Scientist: The target is a DUF3617 family protein from Bradyrhizobium: MWRVAIIFCLSTVGAAADELPRNLLLKCEGKLTIIINPPTVESLTPRNFDTTLSLRDGELTDTGSAFLNTGNCELKNGVVVCSGKAVYASTVDSGSESRVMKSYINRETGEYNFFMETTRYAGRNATGKKSEGMKYMRNGICRSISKPVF

The starting minibinder is: MTESLEFTRREALKFAKALGDKLFLQAVKKYLEKSDSEEPFVVEVESVSKGGGIFEITKVTFYKDGKEVFRLTKEDVQ

Modelled complex:
């Protein structure tokens, strides 16, 4: 009888520990890699990043990035995994652009890996011949922020 | 949301073409027409989120040696 009650309490705590956090602020920093492709694979000058990530109600937002790290998230084996995909009509021609984003945040180590790939297409809705593309990658460490600055 | 990136002339143009954002590309082209320097510069990009990984760039500002030298906003081109 006591074991059933203890088991339920432990299961509740374990379930809370296995659940995706509803509200989390993270300060993240590391290396930013930008690769342009095609016509040839070209890595731009290595640089750093420093940003703040907000996880709210299953959605990851990068408040320090103009190019957005936004995606819907799940918790898988202690890793927060977020993904997003969007297709836009081009503003410079009759083509289109796709963006694919993926984020991994290890809750135990703080390891952060972000990937965004953009691809331009000659046709609408990501159809036709591909052209200029970009890979935007961040690799670094995040730490939890217990309270917002204001 | 605001992000700053350091670029050479060549990097900025290649990044702008690959990004495919009209305001950003216009801003880079106009800046490069006004500047013949081969030294790196900083581009500050301001955007608003439209949700679902969609963003709209609203302001692009160029800095050299920490000083603003050019900017282009969405209002400037409408």
């Amino acid at each position: 009888m006591w074991r059933v009650a203890i088991i339920f309490c432990l299961s509740t705590v374990g379930a809370a520990a296995d659940e995706l956090p509803r509200n989390l602020l993270l300060k993240c920093e590391g290396k930013l890699t930008i690769i342009i492709n095609p016509p040839t694979v070209e890595s731009l000058t290595p640089r750093n990043f420093d940003t703040t990530l907000s996880l709210r109600d299953g959605e990851l937002t990068d408040t320090g990035s103009a190019f957005l790290n936004t995606g819907n998230c799940e918790l898988k084996n202690g890793v927060v995994v977020c993904s997003g995909k969007a297709v836009y009509a081009s503003t410079v021609d009759s083509g289109s652009e796709s963006r694919v984003m993926k984020s991994y945040i290890n809750r135990e180590t703080g390891e952060y890996n972000f990937f965004m790939e953009t691809t331009r297409y000659a046709g609408r809705n990501a159809t036709g011949k591909k052209s200029e593309g970009m890979k935007y990658m961040r690799n670094g460490i995040c730490r939890s922020i217990s309270k917002p600055v204001f | 949301m605001t992000e700053s990136l350091e670029f050479t002339r060549r990097e900025a143009l290649k990044f702008a073409k690959a990004l495919g954002d009209k305001l950003f590309l216009q801003a880079v082209k106009k800046y490069l027409e006004k500047s013949d320097s081969e030294e790196p510069f900083v581009v500050e990009v301001e955007s608003v989120s439209k949700g679902g990984g969609i963003f709209e760039i609203t302001k692009v500002t160029f800095y050299k040696d920490g000083k603003e030298v050019f900017r282009l906003t969405k209002e400037d081109v409408q």

All structures and changes in binding here are predicted, not measured.

If a binder with Phe15Asp and Ile54Leu were built, would it beat the starting design?

Colleague: Probably not; it is predicted to fall far short, with no reliable pose. Phe15, in the binder's first helix, rests against target Ile34, Phe67 and Met134, while loop residue Ile54 meets target Tyr88. A charge on that greasy patch is the likelier problem, though the replacements aren't separated. The start remains the working design.

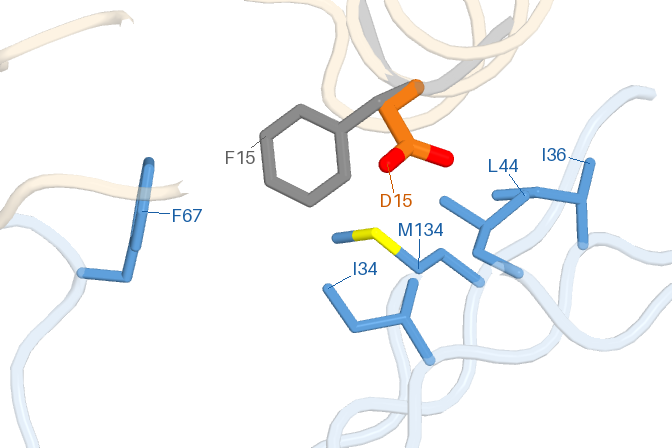
Phe15Asp laid onto the earlier pose, with the old side chain gray, the new one orange, and target residues including Ile34, Phe67 and Met134 blue. Here and below, any dashes link polar atoms that lie close in one sampled model; a bond that most other predictions lack is treated as absent in the text.

Scientist: Would Glu11Gln help or hurt the interaction?

Colleague: Neither, really, in the prediction, so it isn't kept. On the same helix, Glu11 forms hydrogen bonds with target Thr45 and a salt bridge with Arg47. Glutamine gives these up but still touches target Leu44 and bonds to the Ser43 backbone. Binder Glu6 now pairs with Arg47, which may compensate.

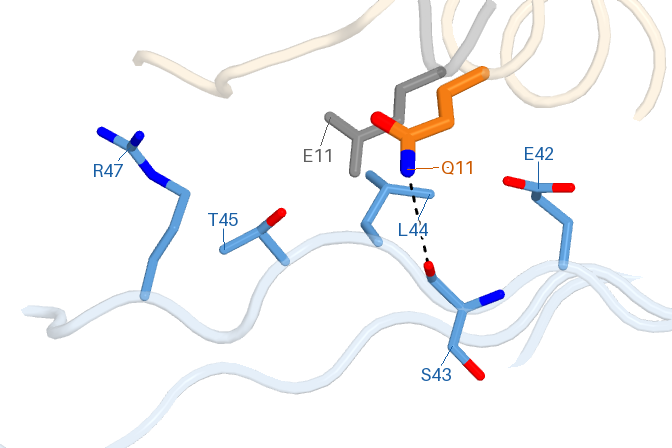
Glu11Gln with target Ser43, Leu44, Thr45 and Arg47.

Scientist: What verdict would you give Phe7Trp?

Colleague: Very unfavourable; predicted binding drops sharply and the placement becomes uncertain. Phe7, on the binder's first strand, only grazes target Leu44 and Arg47, so its contacts don't explain this. Perhaps the larger ring disturbs the binder's own packing.

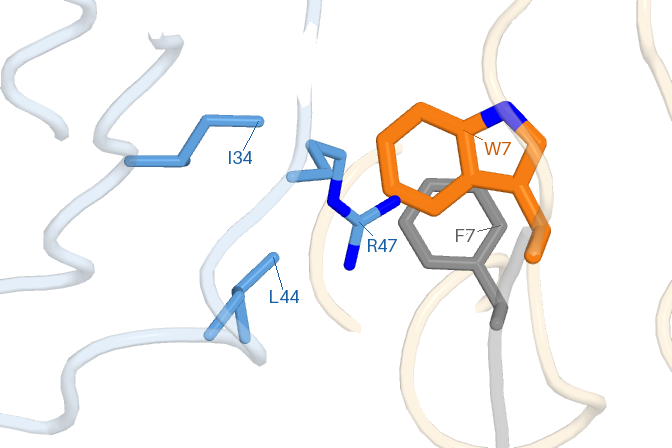
Phe7Trp with target Ile34, Leu44 and Arg47.

Scientist: Imagine changing only Glu3Gln and Phe15Tyr. How would the predicted affinity compare?

Colleague: Much lower, with no dependable pose. Glu3, also on the first strand, hydrogen-bonds to target Ser65, Tyr136 and the Ala66 backbone, and forms a salt bridge with Arg138. Glutamine removes that charge, while tyrosine brings a hydroxyl to Phe15's hydrophobic patch. Either could be responsible.

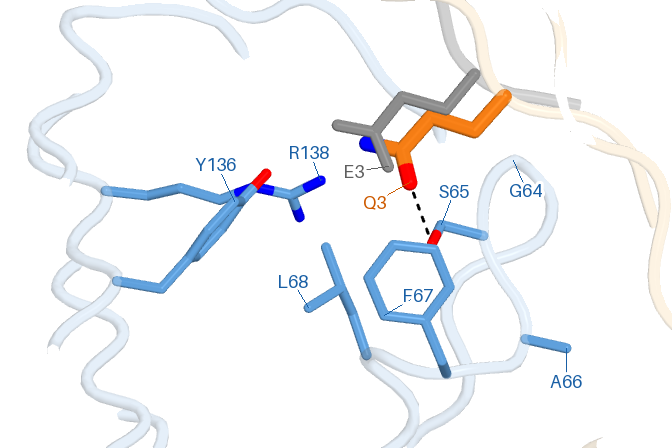
Glu3Gln with target Ser65, Ala66, Tyr136 and Arg138.

Scientist: Does Glu6Gln with Phe15Leu bind more tightly or more loosely in the model?

Colleague: Far more loosely by prediction, and no convincing complex emerges. Binder Glu6 bonds to target Arg47 through its backbone, which glutamine could also do. That casts suspicion on leucine, which may fill the patch less well than a ring, but this trial can't prove it.

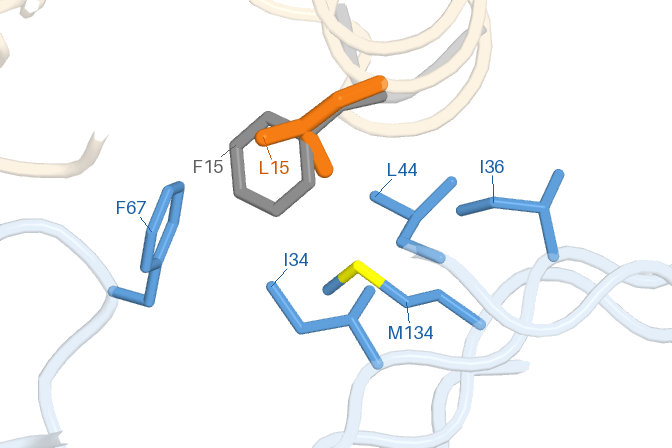
Phe15Leu with target Ile34, Phe67 and Met134.

Scientist: Would Leu5Gly with Ile57Val beat the working design?

Colleague: Probably not; it is expected to fall short. Leu5, on the first strand, leans on target Phe67, and glycine makes no lasting contact. Position 57, on the third strand, only brushes Phe67 either way. Binder Phe55 also loses its hold on target Phe67 and Arg99, suggesting that trimming these side chains loosens the surrounding packing.

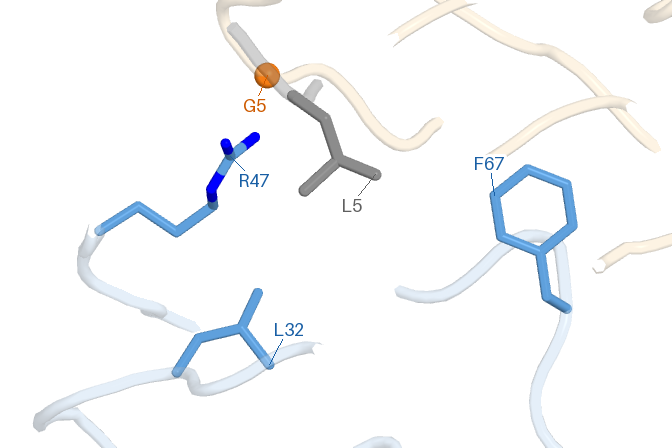
Leu5Gly with target Leu32, Arg47 and Phe67.

Scientist: Would Val45Phe with Gly52Met help or hurt?

Colleague: Hurt, according to the prediction. Val45, on the binder's second strand, sits against target Ala66 and Phe67, whereas phenylalanine keeps only Phe67. In the loop, methionine, like glycine, merely skims target Lys85 and Ala86. The added bulk seems to buy nothing, though either replacement could carry the cost.

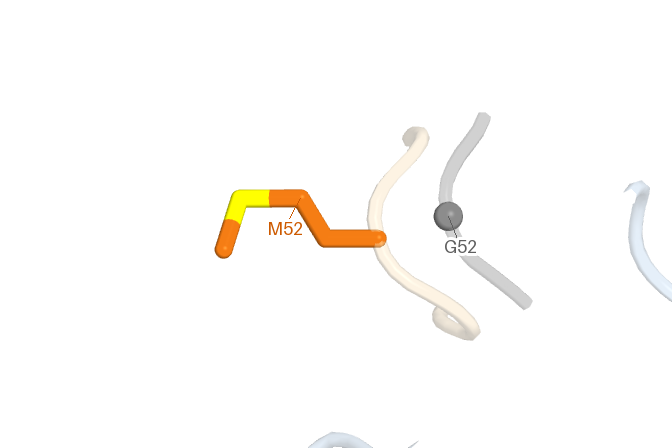
Gly52Met, with no target residue close enough to be drawn.

Scientist: What is your verdict on Glu3Gln with Glu6Ala?

Colleague: Strongly unfavourable; predicted binding falls, and no trustworthy pose remains. Alanine could keep Glu6's backbone bond to target Arg47, but glutamine cannot keep Glu3's salt bridge to target Arg138. Both trials containing Glu3Gln fare badly, hinting that this charge matters, although each has a second replacement.

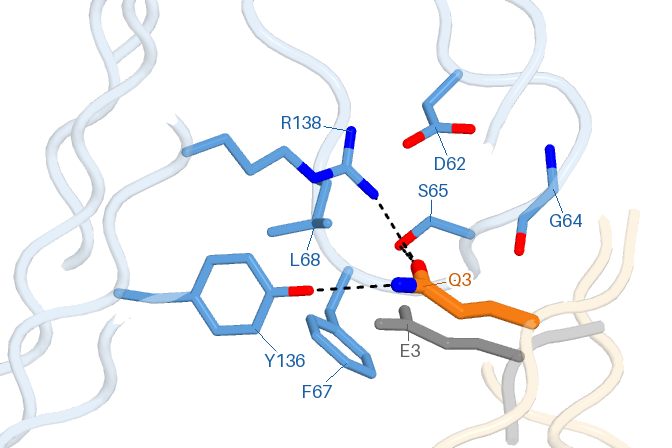
Glu3Gln with target Ser65, Phe67, Tyr136 and Arg138.

Scientist: Suppose the only differences are Lys14Arg and Ile54Arg. How does affinity compare?

Colleague: Predicted affinity is higher, and this becomes the working design. On the first helix, Arg14 keeps lysine's salt bridge to target Glu42, and adds packing on Ile36 and a hydrogen bond to the Thr40 backbone. Arg54 lies against target Tyr88, as isoleucine does. Arginine's longer reach at 14 plausibly helps, but the credit belongs to the pair.

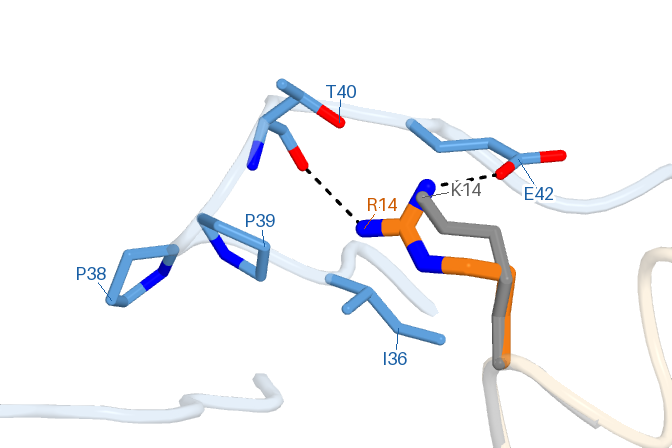
Lys14Arg with target Ile36, Thr40 and Glu42.

Scientist: Is Arg14Ile predicted to bind more tightly or more loosely?

Colleague: More loosely, so Arg14 stays. Isoleucine touches target Ile36, Glu42 and Leu44, but can form neither the salt bridge nor the Thr40 hydrogen bond. Binder Lys17 also loses its backbone bond to target Arg120. Hydrophobic contact apparently cannot replace the polar interactions here.

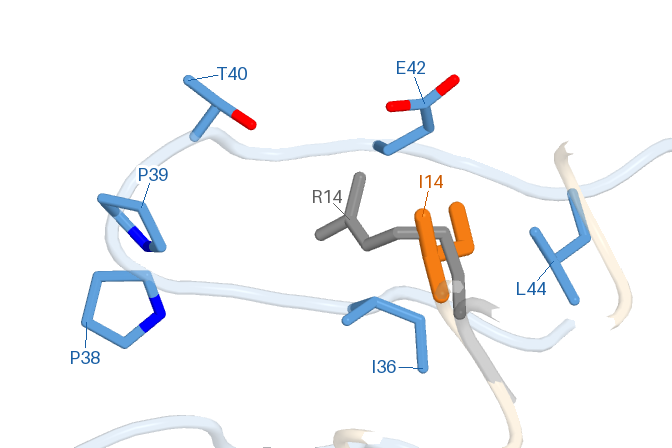
Arg14Ile with target Ile36, Thr40, Glu42 and Leu44.

Scientist: Would Glu11Met with Leu19Tyr outdo the working design?

Colleague: Probably not; it is predicted to be far weaker, without a settled pose. Methionine cannot reproduce Glu11's polar bonds to target Thr45 and Arg47. Leu19, in the same helix, nestles against target Phe67 and Met134, where tyrosine may be too large. Since Glu11Gln is tolerated, the missing charge alone is an unlikely explanation.

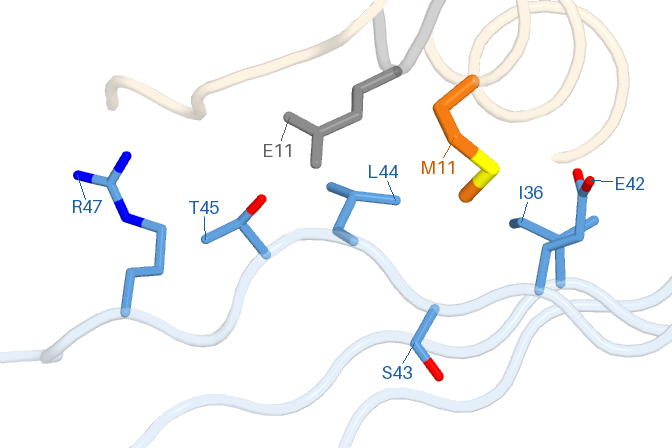
Glu11Met with target Leu44, Thr45 and Arg47.

Scientist: Does Gly53Leu help or hurt?

Colleague: It helps predicted binding and is carried forward. This loop glycine hardly reaches the target. Leucine packs against target Gly84, Lys85, Arg99 and Met101, and its backbone hydrogen-bonds to Tyr88 and Arg99. It appears to fill unused space and settle the loop.

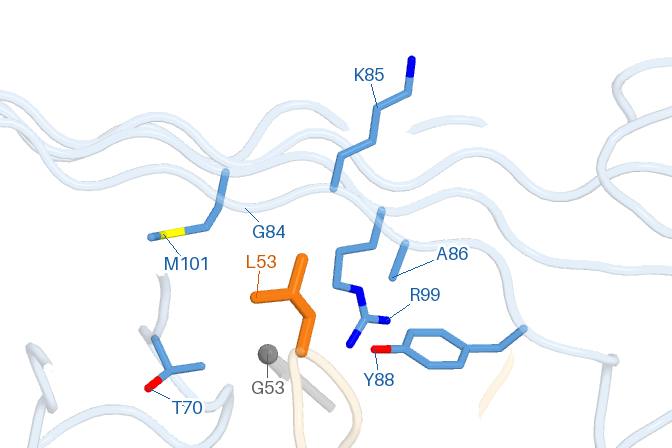
Gly53Leu with target Gly84, Lys85, Tyr88, Arg99 and Met101.

Scientist: What verdict does Glu3Met with Phe7Tyr get?

Colleague: Unfavourable; predicted binding goes down. Met3 still touches target Ser65 and Phe67 and gains a backbone bond to Gly64, but Glu3's hydrogen bonds and its salt bridge to target Arg138 disappear. Tyr7 remains at the fringe, near target Arg47. This again suggests a need for glutamate at 3, without isolating it.

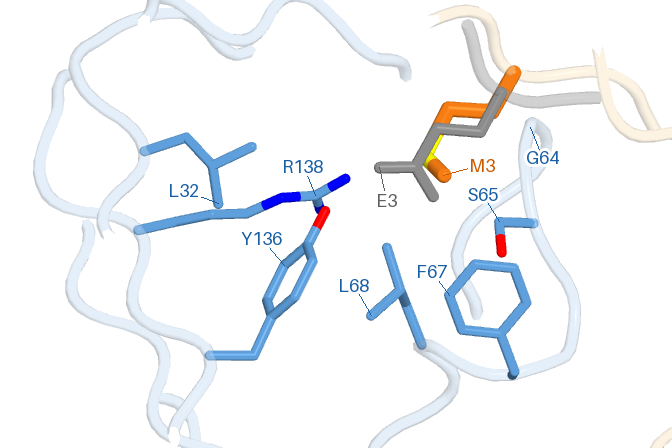
Glu3Met with target Gly64, Ser65, Tyr136 and Arg138.

Scientist: With only Phe55Leu changed, how would affinity compare?

Colleague: It is predicted to be roughly unchanged, so the replacement isn't adopted. In the binder's loop, Phe55 contacts target Phe67 and Arg99. Leucine keeps Phe67 and trades Arg99 for Ala66, Leu68 and Asn69, while binder Arg54 gains a salt bridge to target Glu97. An aromatic ring seems dispensable here.

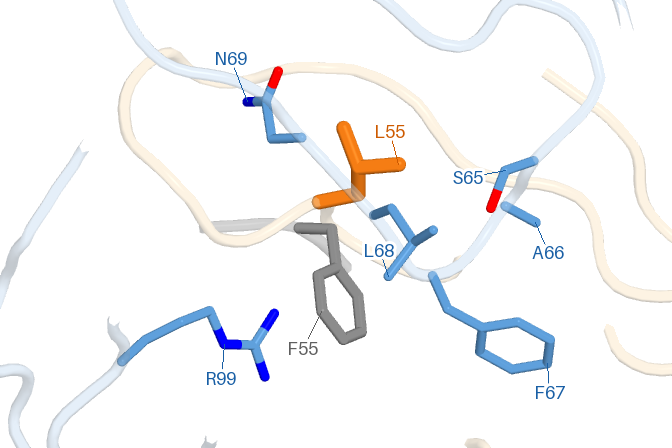
Phe55Leu with target Phe67, Leu68, Asn69 and Arg99.

Scientist: Would Arg14Glu with Phe15Ile bind more tightly or more loosely?

Colleague: Much more loosely, the prediction says. Glu14 loses arginine's bonds to target Thr40 and Glu42, and probably repels the latter. Ile15 holds on to target Ile34 and Leu44 but misses Phe67 and Met134. Both losses could contribute.

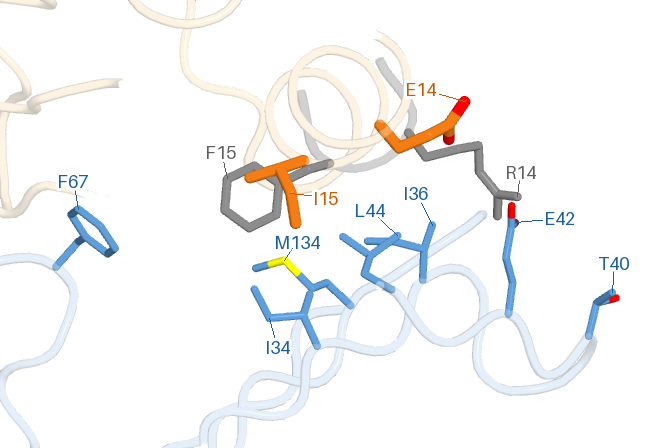
Arg14Glu and Phe15Ile with target Ile34, Thr40, Glu42, Phe67 and Met134.

Scientist: Would Thr2Lys with Phe55Pro beat the working design?

Colleague: Most likely, yes; predicted binding improves, and both are kept. On the first strand, position 2 only skirts target Thr63 through Ala66, before and after. Pro55 contacts target Phe67, Leu68 and Asn69 rather than Phe67 and Arg99. Leucine makes similar contacts with no gain, so these don't explain the result. Proline may stiffen the loop, or Lys2 may contribute.

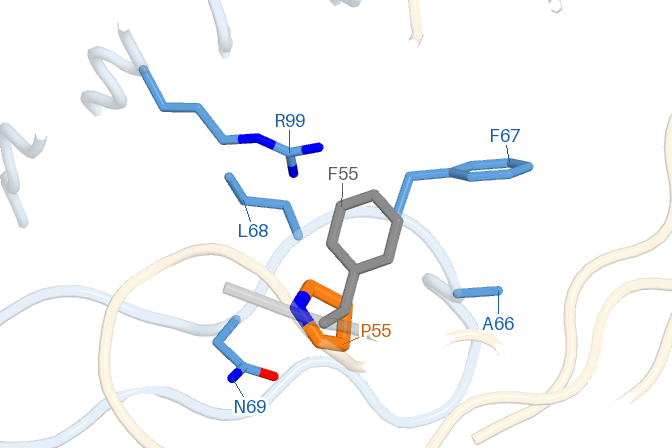
Phe55Pro with target Phe67, Leu68, Asn69 and Arg99.

Scientist: Would Lys29Glu with Leu53Phe help or hurt?

Colleague: Neither, really; predicted binding is about level, and the working design stands. Position 29, in the binder's second helix, has no stable target contact either way. Phe53 keeps target Gly84 and Lys85, but exchanges packing on Arg99 and Met101 for Leu68, Thr70 and Ala86. It looks like an even trade.

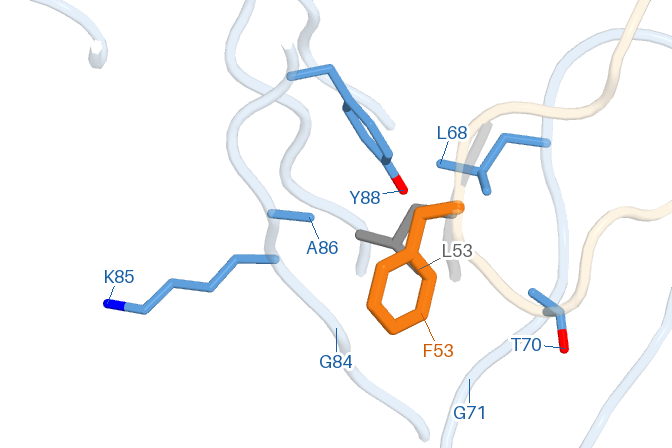
Leu53Phe with target Leu68, Thr70, Gly84, Lys85 and Ala86.

Scientist: Which design is best overall?

Colleague: The one carrying Thr2Lys, Lys14Arg, Gly53Leu, Ile54Arg and Phe55Pro, predicted to bind far better than the start, with a confidently modelled interface: MKESLEFTRREALRFAKALGDKLFLQAVKKYLEKSDSEEPFVVEVESVSKGGLRPEITKVTFYKDGKEVFRLTKEDVQ

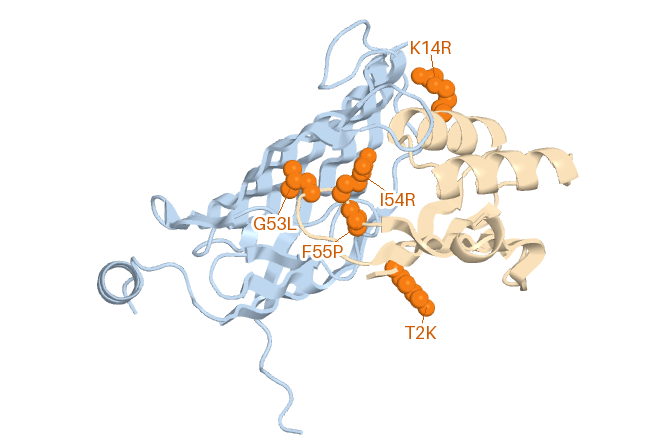
The final complex, with the target pale blue, the binder pale orange and side chains that differ from the start as orange spheres.

Scientist: What does this target want from a binder?

Colleague: The predictions favor a hydrophobic centre around target Phe67, covered by binder Leu5, Phe15, Leu19 and Val45, with Phe15 also reaching target Ile34 and Met134. Around it they favor complementary charges: binder Glu3 against target Arg138, and Arg14 against target Glu42 and the Thr40 backbone. Binder position 11 accepts glutamate or glutamine. Every variant that alters Phe15 or Glu3 does worse, though always alongside another replacement.

In the binder's loop, they favor a sizeable hydrophobic residue at 53, with leucine reaching target Met101. Arg54, beside target Tyr88 and Glu97, and Pro55, on target Phe67 through Asn69, belong to the best design, but neither is tested alone.

They argue against tryptophan at binder position 7 and against losing the positive charge at 14. Less certainly, because the replacements come in pairs, they discourage glycine at 5 and aromatic bulk at 19 or 45.